Researcher: The target is phenylalanine-4-hydroxylase from Bacteroidota, possibly just one domain, at a site formed by loops and helices. The binder is a 69-residue minibinder.

Target sequence: MYFIEKQEYDKYTDEDHQVWQTLYKRQMKILPSLAENDFLEGIKAIGFKEDRIPSFKTLDEKLLSITGWSIAPVTGLIPNKEFFELLKAKKFPSSTWFRKLSELDYLEEPDMFHDIYGHVPLLTNEFFCQYLEKMSVIALQYIDNEHVIELISRLYWYTVEFGLIEKEEGLRIYGAGILSSKGESEYSLFSDIPKRHQFNVLEIIQTPYIKDKFQEQYWVIGSYKELYDSLDELDRLLGKVVKNDIIIQ

Starting binder: MPEFELERYAARLNTPEAENAAKAAYKQAVAVKSPEKYREFMELLRESRGMSPEEARRAFEELLEKLKQ

Structure prediction before any mutation:
Amino acid sequence: MYFIEKQEYDKYTDEDHQVWQTLYKRQMKILPSLAENDFLEGIKAIGFKEDRIPSFKTLDEKLLSITGWSIAPVTGLIPNKEFFELLKAKKFPSSTWFRKLSELDYLEEPDMFHDIYGHVPLLTNEFFCQYLEKMSVIALQYIDNEHVIELISRLYWYTVEFGLIEKEEGLRIYGAGILSSKGESEYSLFSDIPKRHQFNVLEIIQTPYIKDKFQEQYWVIGSYKELYDSLDELDRLLGKVVKNDIIIQ
Amino acid sequence: MPEFELERYAARLNTPEAENAAKAAYKQAVAVKSPEKYREFMELLRESRGMSPEEARRAFEELLEKLKQ
């Protein structure tokens, strides 16, 4: 239904491989100076190749040995419950299709480049993995409360997809939505338009999604341990929301 | 991708009316608990890449009505 039994690797066309190669080369030209180092080291550890689409089988072998994670092939958009159940089980859901060459800068839904290139390298980082796992446990406790799930999804959005991190060498990208987008990779770090906030769970869960354009706000963490540790604060705040001790829209 | 990221997909539709139609059709497609109906929604979402906002809105509204029957 939402899941695909396997990545049908032999059905990828020459165009599919060319799309991977073109996008990979484009991002690897700029990201060494823009991306957080654990993302770049993650690419080395999982062994992406420039000239061919990664095999989920090969990626699983690498990921299982490093953090115990693997990839779950999915048709695309999946319900929140199934999504969080996968993350709790250390499985990252990925589509198996690629955009066309005519669509390189114009993506209507996440394709495999976003899901794999953007997300998988950081699955080699233990604190980042623990963040996803614990967030999913919290989300599943509230899975029937649509409002609470919306608040949790804002934290996921502004970290996993659109997060920035301050390192000794300067501001860097770790959000998968940024890492997989040439335009937003440069925009997120260098544009004067968006505001960059120090990481704060309460502020994030009060901030609805920015739709239909590059983000107008980013949050900056100091470490992946800070992300993991912040989930205690998330849990505390959600408890207050459910009791009506605080009101968040 | 999780359904809470539907906002990213829906934003491409470029009008509130088309976005809301897609979200409503999605929720109904999930609620009917039918693999066939869910695939039908996903196919329409992909096809909407070639549609104007008004075409997409009408297509998702039609799908929603079909799913309620």

Modeller: Every structure and binding outcome here is computed, with nothing measured. Initially, the binder's N-terminus makes backbone hydrogen bonds to the target loop around Leu77, and its helices gather around that leucine.

Researcher: What does p.Pro2Tyr do? That binder proline rests against target Phe83.

Modeller: It is predicted to be deleterious, so the starting design remains the incumbent. The variant cannot be placed reliably, leaving no contacts to explain why.

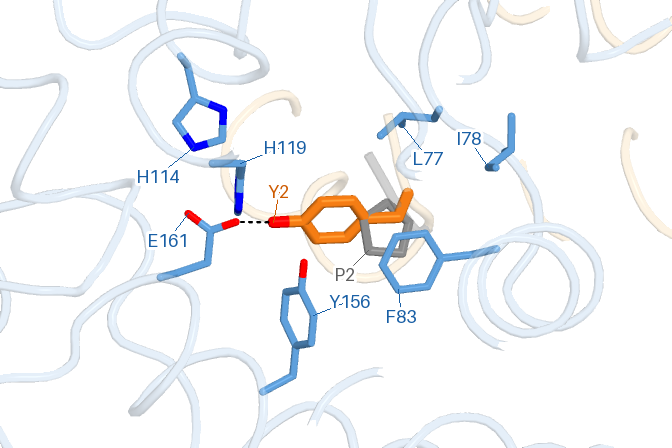
Binder p.Pro2Tyr with target Leu77, Ile78 and Phe83, showing the old side chain in gray, the new in orange and target residues in blue. The close-ups each come from a single predicted structure, whose polar contacts are dashed; a bond that most other predictions lack is treated as absent in the text.

Researcher: And p.Met42Asn, in the binder's third helix, where methionine touches target Leu77?

Modeller: It is expected to enhance affinity greatly and becomes the incumbent. Asn42 lies against target Thr75 and Gly76 and hydrogen-bonds to the Leu77 backbone. A short amide probably suits this loop's exposed backbone better than a long, nonpolar chain.

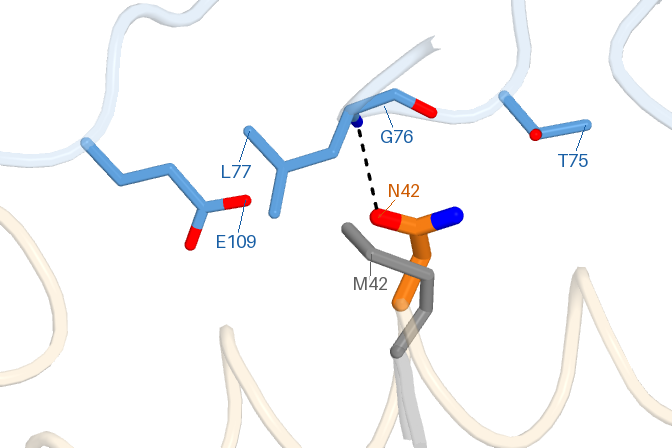
Binder p.Met42Asn beside target Thr75, Gly76 and Leu77.

Researcher: Binder Glu5, in the first helix, sits near the similarly charged target Glu161. What about p.Glu5Met?

Modeller: It is predicted to be neutral and is not kept. Methionine contacts target Trp157 and Glu161, suggesting that neither this packing nor the removal of repulsion counts for much.

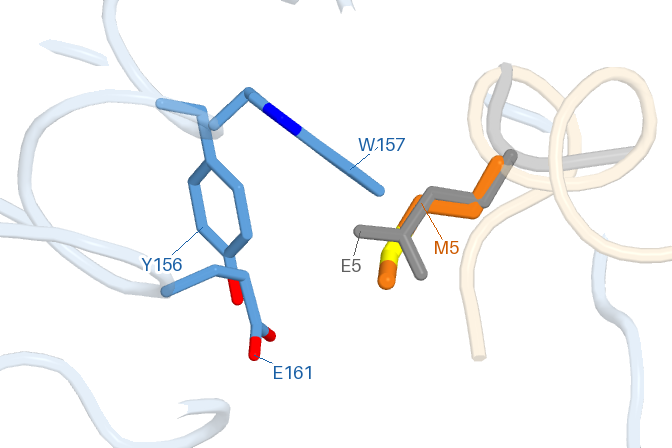
Binder p.Glu5Met with target Trp157 and Glu161.

Researcher: How does p.Phe4Val/p.Tyr26His fare? Binder Phe4, in the first helix, touches target Asn80, Phe83, Phe84 and Ser153, while Tyr26, in the second, meets target Leu77.

Modeller: The pair is expected to reduce affinity and is dropped. The binder shifts: Val4 meets target Trp157 and Tyr209, His26 only grazes Leu77, and backbone hydrogen bonds to target Ile78 disappear. Smaller side chains may anchor it less well, but their effects cannot be separated.

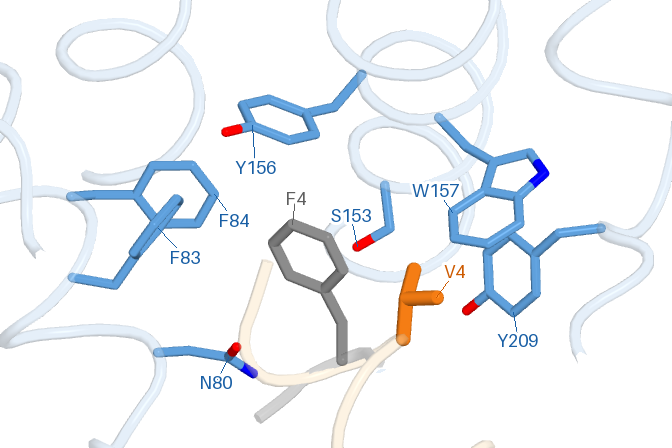
Binder p.Phe4Val with target Phe83, Phe84, Trp157 and Tyr209.

Researcher: What about p.Arg39Ala? This third-helix arginine forms a salt bridge with the target's Glu5.

Modeller: Predicted affinity is essentially unchanged, so arginine stays. Alanine touches target Thr75 instead. The salt bridge may contribute little, as is common where water competes for the charges.

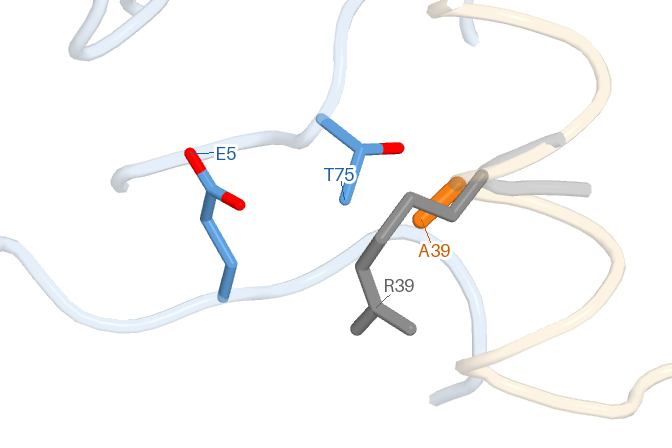
Binder p.Arg39Ala with target Glu5 and Thr75.

Researcher: And p.Leu6Val, where the first helix leans on target Leu77?

Modeller: That is predicted to be strongly deleterious, and leucine stays. Valine still touches Leu77, although binder Phe4 loses its packing against target Asn80. The contacts hardly explain so large an effect; the shorter, beta-branched valine may fit less snugly or support the helix less well.

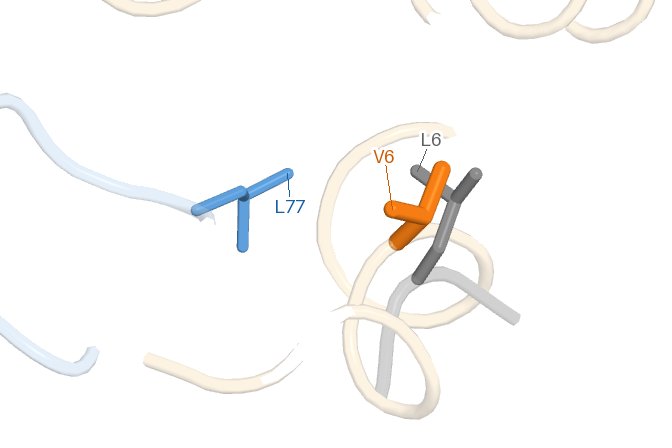
Binder p.Leu6Val beside target Leu77.

Researcher: What does p.Phe4Lys do to the binder's ring position beside target Phe83 and Phe84?

Modeller: It is expected to reduce affinity, so the incumbent stands. Lysine forms a salt bridge with target Glu150 and touches Tyr209. That apparently cannot replace a hydrophobic ring nestled among the target's aromatics.

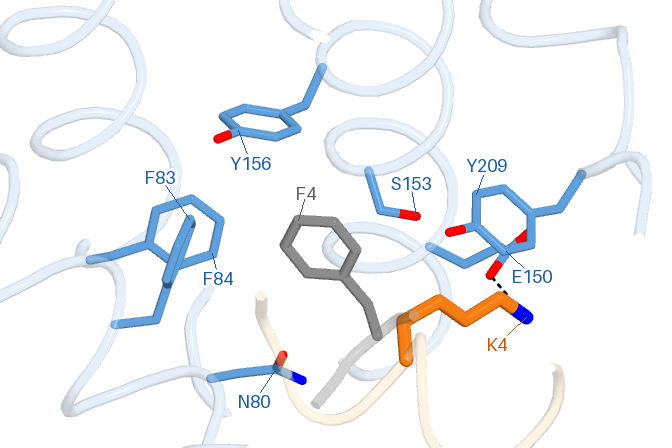
Binder p.Phe4Lys with target Phe83, Phe84, Glu150 and Tyr209.

Researcher: In the third helix, binder Tyr38 touches target Tyr2, Phe3 and Leu77, and hydrogen-bonds to the Leu77 backbone. What about p.Tyr38Phe?

Modeller: It is predicted to be beneficial and is carried forward. The ring keeps those neighbours and adds target Ile78, while binder Arg49 reaches target Trp97. The hydrogen bond is gone, but perhaps it never repaid the cost of burying a hydroxyl, with binder Asn42 already bonding to that backbone.

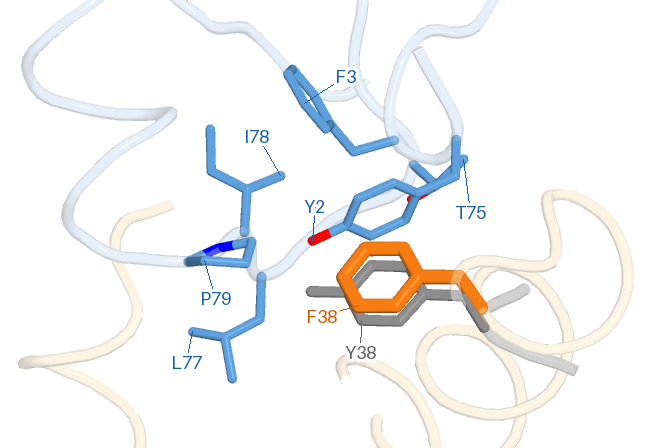
Binder p.Tyr38Phe with target Tyr2, Phe3, Leu77 and Ile78.

Researcher: And p.Asn42Gln? The asparagine now fits against target Thr75, Gly76 and Leu77, hydrogen-bonding to Thr75 and the Leu77 backbone.

Modeller: It is expected to reduce affinity sharply and is discarded. Glutamine preserves those hydrogen bonds but loses the packing against Gly76 and Leu77. Its extra methylene probably spoils the close fit, so having the same amide is not enough.

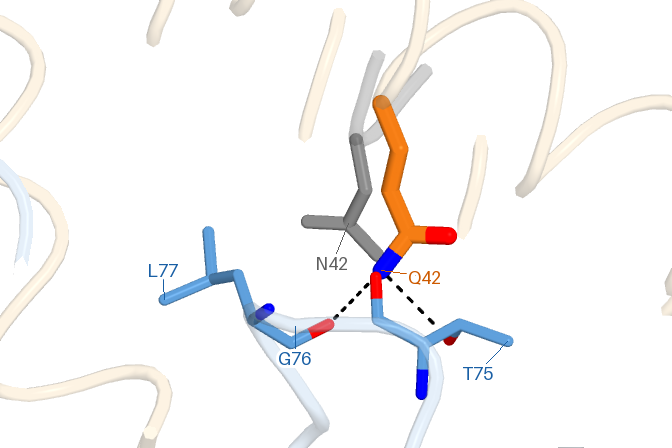
Binder p.Asn42Gln beside target Thr75, Gly76 and Leu77.

Researcher: What happens with p.Tyr26Trp, at the second helix's contact with target Leu77?

Modeller: This change is expected to enhance affinity and joins the incumbent. Tryptophan spans target Leu77, Ile78 and Pro79, so the broader ring likely covers more of the hydrophobic loop. Elsewhere, binder Phe4 trades target Tyr156 for Ile149, and binder Glu5 gains a hydrogen bond to target Tyr209.

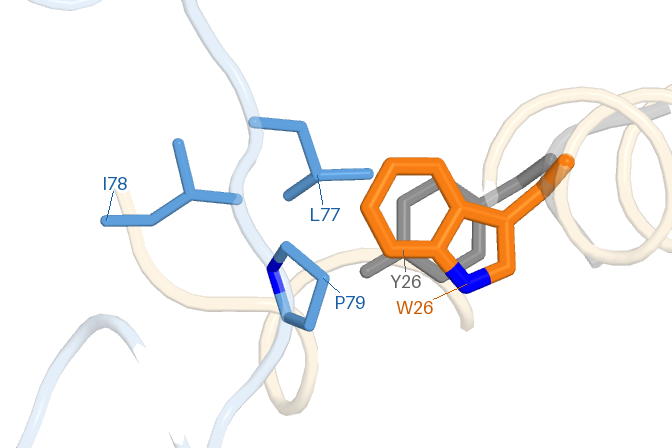
Binder p.Tyr26Trp with target Leu77, Ile78 and Pro79.

Researcher: How about p.Phe4Leu/p.Asn42Tyr? Binder Phe4 occupies the patch around target Phe83 and Phe84, while Asn42 bonds to target Thr75 and Leu77.

Modeller: Together they are predicted to be strongly deleterious, and neither is kept. Leu4 moves to target Tyr156, Trp157 and Tyr209, and Tyr42 lies along the loop without the hydrogen bonds. Either loss could be responsible, or both.

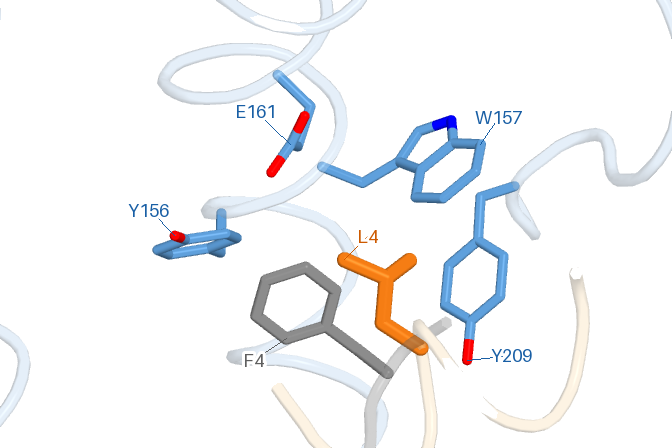
Binder p.Phe4Leu with target Tyr156, Trp157 and Tyr209, the old binder superimposed on the new pose.

Researcher: Binder Glu5 now hydrogen-bonds to target Tyr209 and pairs with the charge of Lys211. What does p.Glu5Leu do?

Modeller: The change is predicted to be neutral, so glutamate remains. Leucine rests against target Trp157 and Tyr209. As with methionine, nonpolar contact seems about as useful here as a charge.

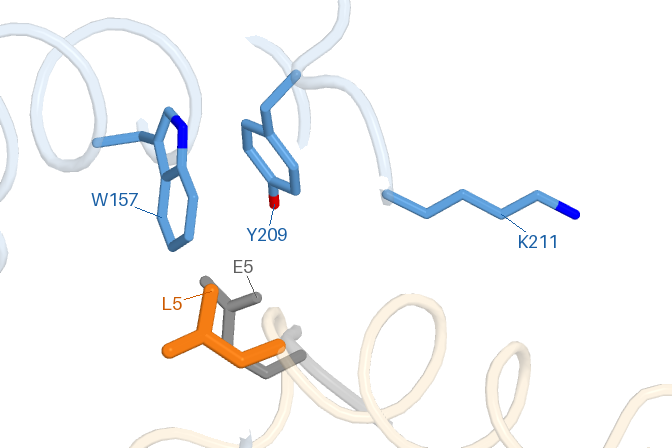
Binder p.Glu5Leu with target Trp157, Tyr209 and Lys211.

Researcher: And p.Arg12Met? This first-helix arginine forms a salt bridge with target Glu108 and hydrogen-bonds to its backbone.

Modeller: It is expected to leave affinity about the same and is not adopted. Methionine only brushes target Glu108 and Lys211. The arginine may be dispensable in this setting, or rearrangements may compensate, including a new backbone hydrogen bond from binder Phe4 to target Tyr209.

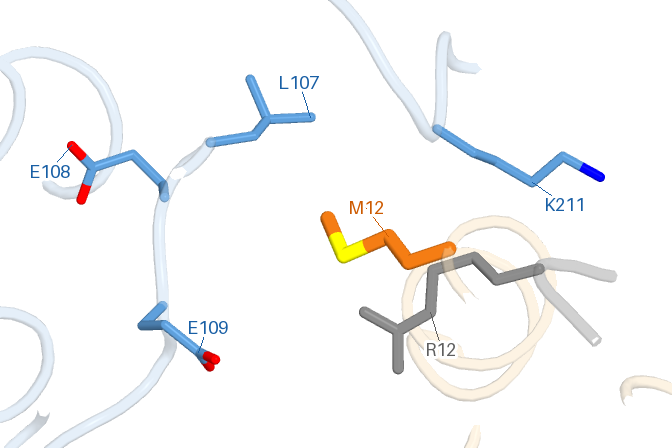
Binder p.Arg12Met with target Glu108 and Lys211.

Researcher: What about p.Tyr9Ile/p.Pro35Gly? First-helix Tyr9 touches target Glu109 and hydrogen-bonds to Lys211 and the Glu108 backbone. Third-helix Pro35 touches target Tyr2.

Modeller: The pair is predicted to be beneficial and gives the new incumbent. Ile9 scarcely reaches target Glu109 and Lys211, and Gly35 hardly meets Tyr2. The contacts do not explain the gain, and neither change can be credited alone.

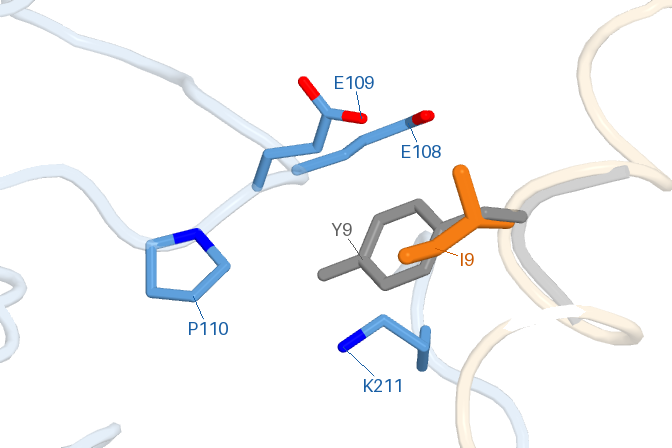
Binder p.Tyr9Ile with target Glu108, Glu109 and Lys211.

Researcher: Binder Arg12 now forms salt bridges with target Glu108 and Glu109. How does p.Arg12Ile fare?

Modeller: It is expected to reduce affinity, so arginine stays. Isoleucine touches Glu108 but cannot pair with its charge. Since methionine is tolerated in the earlier design, either the charge matters more now that it also engages Glu109, or branched isoleucine suits this helical position poorly.

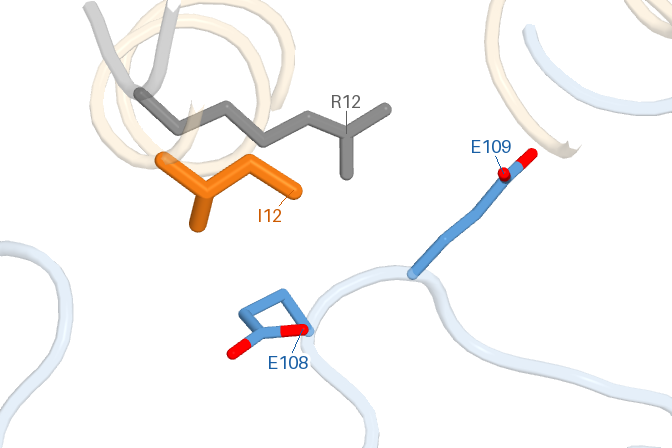
Binder p.Arg12Ile beside target Glu108 and Glu109.

Researcher: And p.Phe38Leu, where the binder's ring contacts target Tyr2, Phe3 and Ile78?

Modeller: That is predicted to be neutral, and phenylalanine is retained. Leucine makes only glancing contact there, while binder Arg39 gains contact with target Thr75. This suggests that phenylalanine's advantage over tyrosine owes more to losing the hydroxyl than to ring packing.

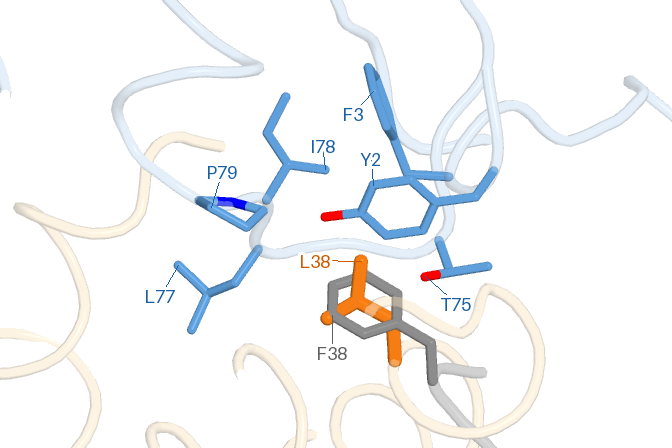
Binder p.Phe38Leu with target Tyr2, Phe3 and Ile78.

Researcher: Which design is best overall?

Modeller: The one carrying p.Tyr9Ile/p.Tyr26Trp/p.Pro35Gly/p.Tyr38Phe/p.Met42Asn. Together these are expected to enhance affinity greatly over the start, and the interface is modelled with confidence.

Final binder: MPEFELERIAARLNTPEAENAAKAAWKQAVAVKSGEKFREFNELLRESRGMSPEEARRAFEELLEKLKQ

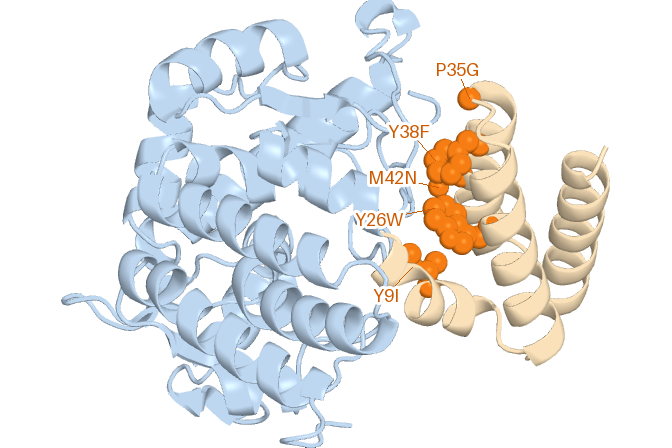
The whole final complex, with the target pale blue, the binder pale orange and side chains that differ from the start as orange spheres.

Researcher: What does this target want from a binder?

Modeller: The predictions favor a close fit around the target loop from Thr75 to Pro79. The binder's Met1 and Glu3 pair with its backbone, Asn42 supplies a short amide, Leu6 meets target Leu77, and Trp26 lays a broad ring across the loop. Binder position 38 favors a hydrophobic side chain without a hydroxyl, either phenylalanine or leucine.

Beyond the loop, they favor binder Phe4 against target Phe83 and Phe84, and keeping Arg12 near target Glu108 and Glu109. Binder positions 5 and 39 tolerate the replacements tried, while Ile9 and Gly35 are supported only as a pair.

In the binder, they argue against lengthening Asn42 to glutamine, shortening Leu6 to valine, or placing lysine at 4, tyrosine at 2 or isoleucine at 12. Overall, predicted affinity seems to follow side-chain size and fit more closely than the mere presence of a hydrogen bond or salt bridge.